# Designing a nanobody against AsnC

The target is the regulatory protein AsnC from Haemophilus influenzae.

Target sequence: MHNIDSLDQKILRVLTKDARTPYAEMAKNFGVSPGTIHVRVEKMRQSGIIKGTKVIIDERKLGYDVCCFIGIILKSAKDYEKVIKKLESFDEVVEAYYTTGNYSIFLKVMTHTIAELHSVLATKIQLIDEIQSTETLISMQNPILRDIKP

Starting nanobody, numbered sequentially rather than by an antibody scheme: QVQLQESGGGLVQPGGSLRLSCAASGFTKNYLIISWVRQAPGEGREWVSAIDVESGTLYYADSVKGRFTIARDNVKNTLYLLMDSLKSDDTAVYYCARFRYDPDSNRERMIWGQGTQVTVSS

Predicted structure:
Amino acid sequence: MHNIDSLDQKILRVLTKDARTPYAEMAKNFGVSPGTIHVRVEKMRQSGIIKGTKVIIDERKLGYDVCCFIGIILKSAKDYEKVIKKLESFDEVVEAYYTTGNYSIFLKVMTHTIAELHSVLATKIQLIDEIQSTETLISMQNPILRDIKP
Amino acid sequence: QVQLQESGGGLVQPGGSLRLSCAASGFTKNYLIISWVRQAPGEGREWVSAIDVESGTLYYADSVKGRFTIARDNVKNTLYLLMDSLKSDDTAVYYCARFRYDPDSNRERMIWGQGTQVTVSS
């Protein structure tokens, strides 16, 4: 477990809201030097607590009107690794999880339309021989989306 | 309950043509996508062409665009694949498939035919 203290938590809480926050601004607000902030951020990068930054987009404004979750039932649990490699090649698959419960794999998939979702299922996902069946849950709303509080 | 039977395969020379047919028997409603899929020896399944049942939209894999035509006859409940300008790498077993949502189980699954062999060789 990586050791972080209350200052590290304060830094993370600022950066997870706005990664471009100047170190001088954080230093002033937390009563430390900008060099102290720099050292702490670099330590968290080196330990892997901070993995990087990226642009956050609104996929609906790019025409991705369908977000769904797909539970995959495999013919055999031994095929997990093979199936994941094939799924990784599909751009529409944006998340995949190895889960306990009734499914072996649980996906998040995004498409432009329901017709496109049916096509992805029929021409890509269910062409994978190791898949027995799928269950698809259309996301109706996403009312809570937030980072864990560091 | 649904049984799919392909026919029309055979041996043909490069540049030749074939028409594949897929007859469905049993209960044939409540499917979303009907399609042709092929598999060459020692290879995985390759999707070839599909029809979205609701919209009638036609889809083709890049490898067959301009050479193959998918069509259906709703009266005869038959799916066709018209294949022109055949190449040696079109050699495969061709399957028709139907993608179905089952509201009783809340599951999606593919239903497959038995396949018909297409061999393109000189």
């Amino acid at each position: 477990m990586h050791n972080i203290d209350s200052l590290d938590q304060k830094i993370l809480r600022v950066l997870t809201k706005d990664a471009r926050t100047p170190y001088a601004e954080m230093a002033k607000n937390f009563g430390v030097s900008p060099g102290t902030i720099h050292v702490r951020v670099e330590k968290m990068r080196q330990s892997g607590i901070i993995k990087g930054t990226k642009v956050i987009i609104d996929e609906r404004k790019l025409g991705y009107d369908v977000c769904c979750f797909i539970g995959i039932i495999l013919k055999s649990a031994k095929d997990y690794e093979k199936v994941i490699k094939k799924l990784e090649s599909f751009d529409e698959v944006v998340e995949a999880y190895y889960t306990t419960g009734n499914y072996s794999i649980f996906l998040k998939v995004m498409t432009h339309t329901i017709a496109e979702l049916h096509s992805v299922l029929a021409t890509k996902i269910q062409l994978i021989d190791e898949i027995q069946s799928t269950e698809t849950l259309i996301s109706m709303q996403n009312p809570i989306l937030r980072d864990i509080k560091p | 309950q649904v049984q799919l039977q392909e026919s029309g395969g055979g041996l043909v020379q490069p540049g030749g043509s074939l028409r594949l047919s897929c007859a469905a028997s049993g209960f044939t409603k409540n499917y979303l996508i009907i399609s042709w899929v092929r598999q060459a020896p020692g290879e995985g399944r390759e999707w070839v062409s599909a029809i979205d049942v609701e919209s009638g939209t036609l889809y083709y894999a890049d490898s067959v665009k301009g050479r193959f035509t998918i069509a259906r006859d709703n009266v005869k409940n038959t799916l066709y694949l018209l294949m022109d300008s055949l190449k040696s790498d079109d050699t495969a077993v061709y399957y028709c498939a139907r993608f179905r949502y089952d509201p009783d189980s809340n599951r999606e699954r593919m239903i497959w035919g038995q396949g018909t062999q297409v061999t393109v060789s000189s």

All structures and outcomes here come from a prediction model, and none has been confirmed by experiment.

## CDR3 along the target strand

Trial 1 makes the change R109Q in the nanobody's CDR3 loop and scores about level with the starting design, which remains the reference, the best design so far. Arginine only grazes target Q126 and Q132, and glutamine does likewise while also brushing target S133. The positive charge seems to contribute little here.

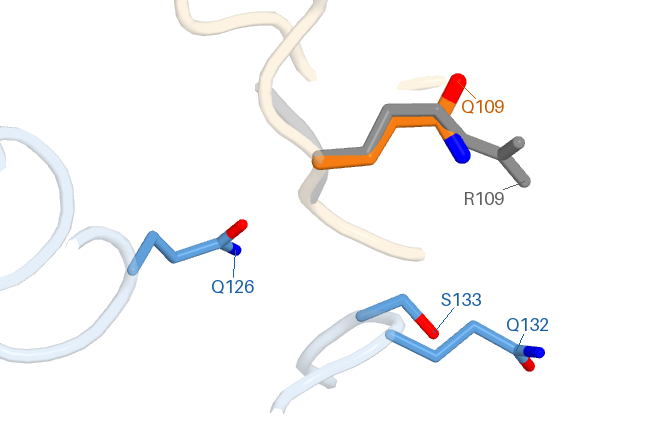
R109Q beside target Q126, Q132 and S133, with the old side chain in gray, the new one in orange and target residues in blue. The close-ups each come from a single predicted structure, whose polar contacts are dashed; the text follows the consensus of the predictions, so the two can differ.

In trial 2, N106V leaves predicted binding essentially unchanged and is not kept. Valine still rests against E135 on the target strand but cannot form asparagine's hydrogen bond to it. Binder R107 gains a salt bridge to the same glutamate, which may offset the loss.

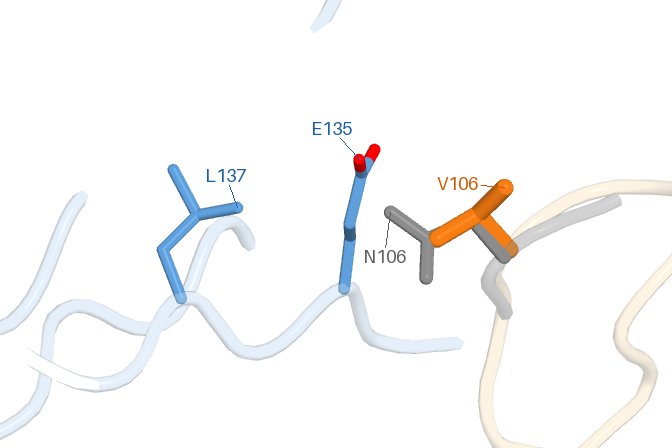
N106V with target E135 and L137.

## Around the target helix and strand

Trial 3, I33A in CDR1, weakens predicted binding and is set aside. Isoleucine lies against H118 and A122 on the target helix, whereas the much shorter alanine only just reaches A122. New contacts elsewhere, including binder D52 against target A115, apparently do not make up for the lost packing in this design.

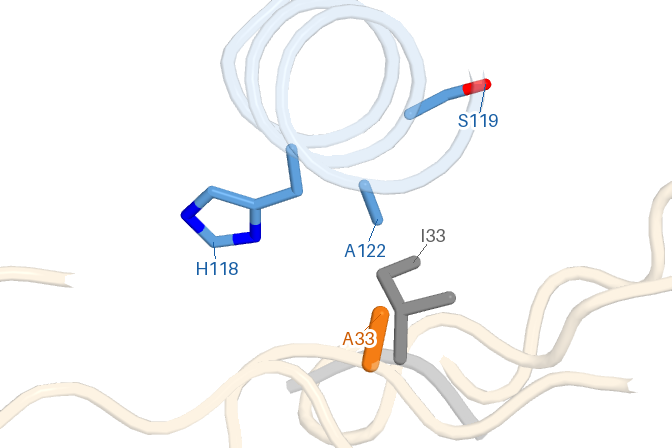
I33A with target H118, S119 and A122.

With R109Y, trial 4 is more likely to bind, by the model, and becomes the reference. Where arginine skimmed the surface, tyrosine settles against S133 on the target strand. A flat, fairly rigid ring may fit there better than a long, flexible side chain.

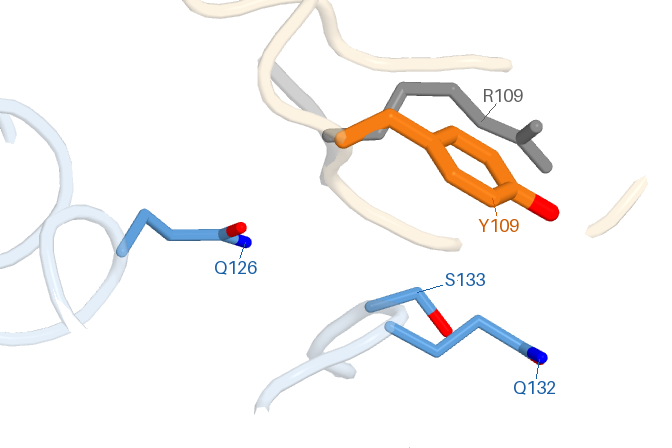
R109Y with target Q126, Q132 and S133.

Trial 5 introduces Y59F in CDR2 and scores about the same as the reference, so tyrosine stays. Removing the hydroxyl takes this residue from a glancing contact with target A115 to no lasting contact, so there was probably little to lose.

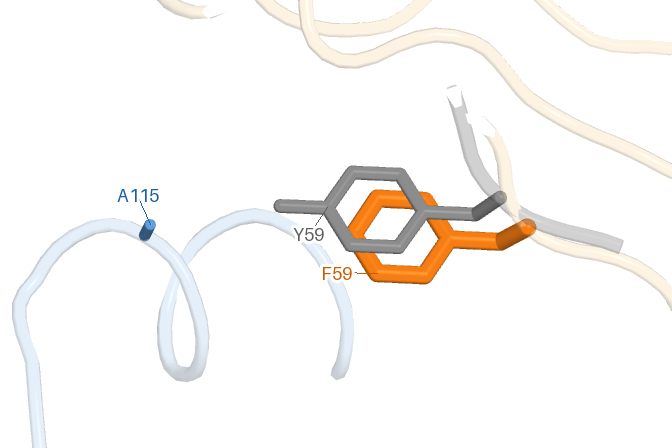
Y59F with target A115.

In trial 6, F99L in CDR3 slightly increases predicted affinity and is carried forward. Leucine meets the same target helix residues as phenylalanine: L121, A122 and Q126. Meanwhile, binder E108 gains packing against target L121 and loses it against target E135. The smaller side chain may preserve the hydrophobic contact while letting the loop settle a little differently.

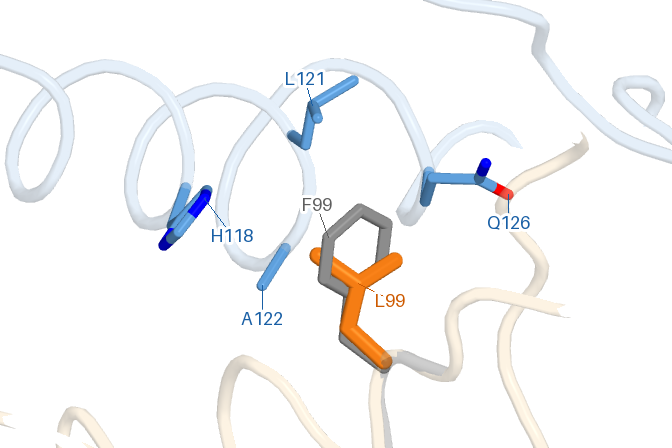
F99L with target H118, L121, A122 and Q126.

Trial 7, I34L in CDR1, makes no appreciable difference to predicted binding and is dropped. Neither side chain keeps in contact with the target, and the two are alike in size and chemistry. Binder D52 and Y59 pick up contacts with target A115 and S119, respectively, without evident benefit.

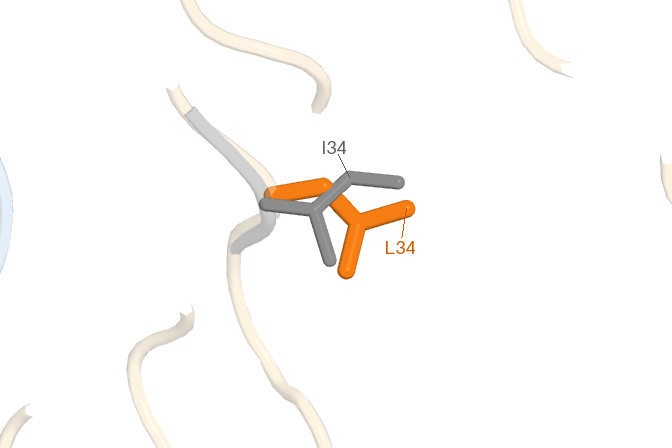
I34L, with no target residue near enough to be drawn.

Trial 8 restores arginine with Y109R and scores on a par with the reference, which retains tyrosine. Close packing against target S133 gives way to faint contacts with target Q126, Q132 and S133. Gains elsewhere, including a hydrogen bond from the backbone of binder M110 to target Q126, may compensate. Tyrosine's earlier advantage thus seems to depend on the surrounding sequence, which now includes binder L99.

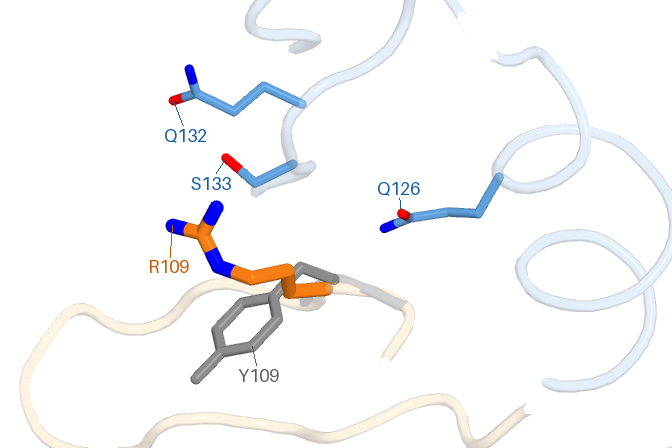
Y109R with target Q126, Q132 and S133.

In trial 9, Y59M leaves predicted affinity about where it was, and the reference stands. Methionine trades tyrosine's light touch on target A115 for an equally light one on target S119. As with phenylalanine, the result suggests a tolerant position at this stage.

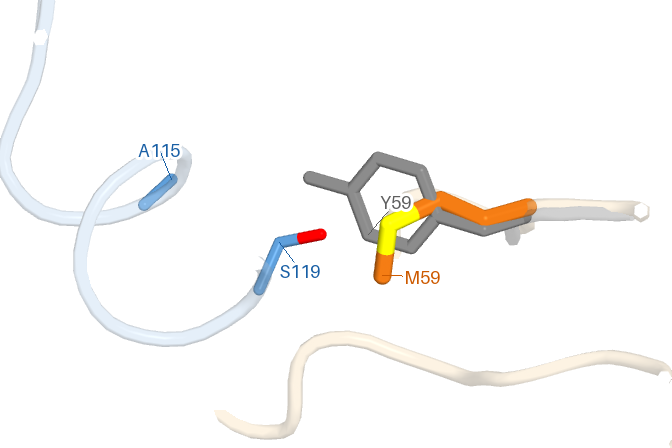
Y59M with target A115 and S119.

## The base of CDR3

Trial 10, L99D, is far less likely to bind, by the model, and is rejected. Leucine sat against target L121, A122 and Q126, but with aspartate the model cannot place the nanobody reliably, leaving no new contacts to interpret. Since both phenylalanine and leucine are accommodated, a likely cause is the cost of taking a charged group out of water and burying it against a largely nonpolar patch.

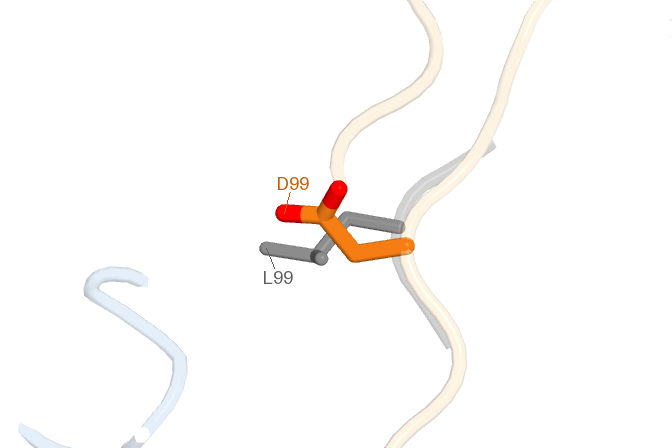
L99D, with the old binder laid onto the new pose and no target residue near enough to be drawn.

With R100E in trial 11, predicted binding is stronger, and this design becomes the reference. Neither arginine nor glutamate holds a contact with the target, so direct contacts do not explain the gain. Elsewhere, binder D52 now lies against target A115 and hydrogen-bonds to target H118, while binder Y59 hydrogen-bonds to the backbone of target A115. Binder R45 and Y109 lose their packing against target D129 and S133, respectively. The charge reversal may act indirectly, shifting the nanobody so that CDR2 meets the helix more closely.

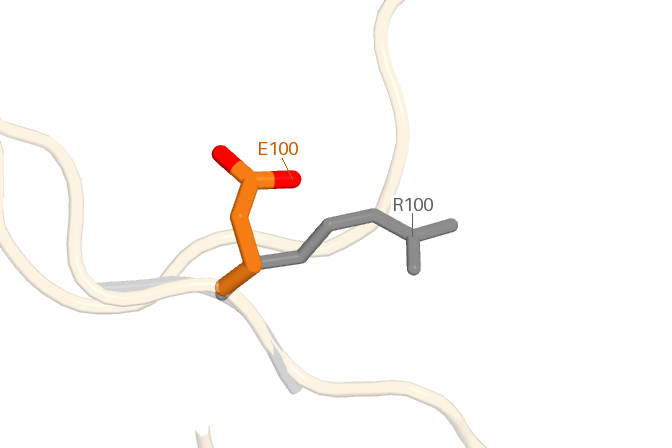
R100E, with no target residue near enough to be drawn.

## The CDR loops at the helix and strand

Trial 12 applies I33A to this reference, scores slightly above it and is kept. As in trial 3, alanine gives up the packing against target H118 and A122, retaining only a faint contact with the latter, yet the outcome is reversed. One possibility is that binder D52 now holds target H118, making isoleucine dispensable, although the contacts do not show why alanine should be better. A change's effect in one sequence need not carry over to another.

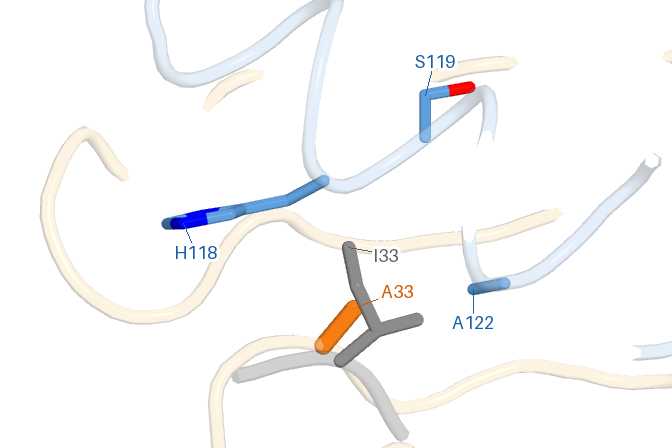
I33A with target H118, S119 and A122.

In trial 13, D52Y in CDR2 decreases predicted affinity, so aspartate stays. Tyrosine leans against target A115 and H118 but loses the hydrogen bond to the histidine. This suggests that a compact hydrogen-bond acceptor suits the spot better than a bulky ring.

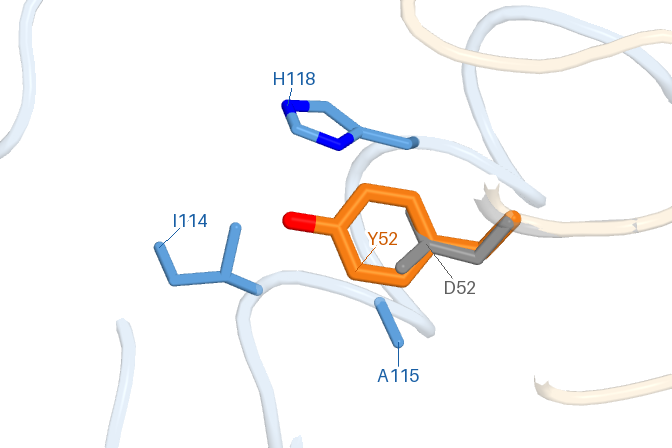
D52Y with target I114, A115 and H118.

Trial 14, Y109L in CDR3, scores far below the reference and is discarded. In the reference, tyrosine only brushes target Q126, Q132 and S133, yet leucine leaves the model without a trustworthy arrangement of the complex. Such light contacts do not explain so large a loss. Arginine, glutamine and tyrosine all have polar ends, so a wholly nonpolar side chain may suit this polar edge or the loop's shape poorly.

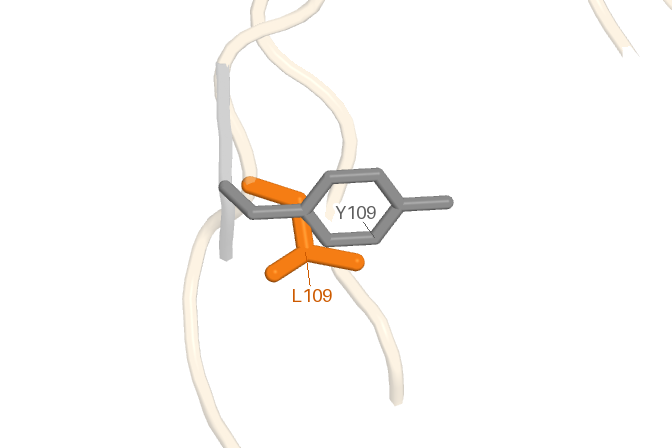
Y109L, with the old binder laid onto the new pose and no target residue near enough to be drawn.

## The whole interface

The best design overall comes from trial 12 and carries I33A, F99L, R100E and R109Y. Its predicted binding is far stronger than that of the start, and its interface is modelled with confidence.

Final sequence: QVQLQESGGGLVQPGGSLRLSCAASGFTKNYLAISWVRQAPGEGREWVSAIDVESGTLYYADSVKGRFTIARDNVKNTLYLLMDSLKSDDTAVYYCARLEYDPDSNREYMIWGQGTQVTVSS

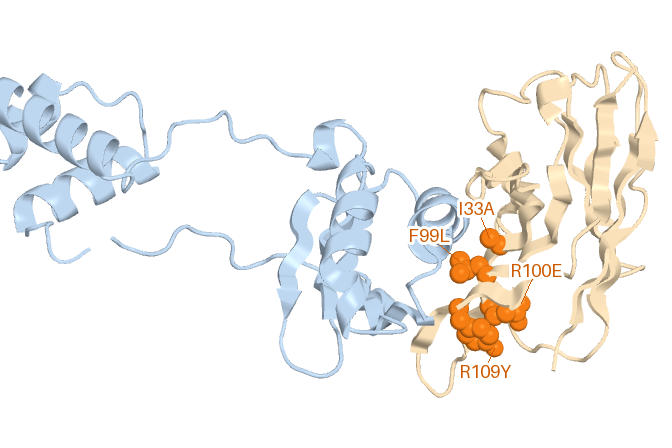
The final complex, with the target in pale blue, the binder in pale orange and the side chains that differ from the start as orange spheres.

The predictions favor a binder that engages both helix and strand. On the helix, they favor a hydrophobic residue at binder position 99 against target L121, A122 and Q126, with leucine slightly ahead of phenylalanine. They also favor aspartate at binder position 52, where it can hydrogen-bond to target H118.

On the strand, binder E108 pairs backbone to backbone with target T134 and hydrogen-bonds to target T134 and T136, while binder R107 rests against target I73 and T134. Hydrophobic binder residues cover more of the helix: L32 meets target H118, W47 meets target T123, M110 meets target Q126, and V37 and W112 meet target L127. Binder R45 adds a salt bridge to target D129. These positions were not varied, so the case for keeping their chemistry rests on modelled contacts alone.

Elsewhere in the binder, the predictions prefer glutamate to arginine at 100 and favor a polar-tipped residue such as tyrosine at 109. Alanine at 33 helps only in the design carrying the other retained changes, and positions 34, 59 and 106 tolerate the substitutions tried. The predictions argue against a bulky ring at 52 and, most strongly, against aspartate at 99 or leucine at 109.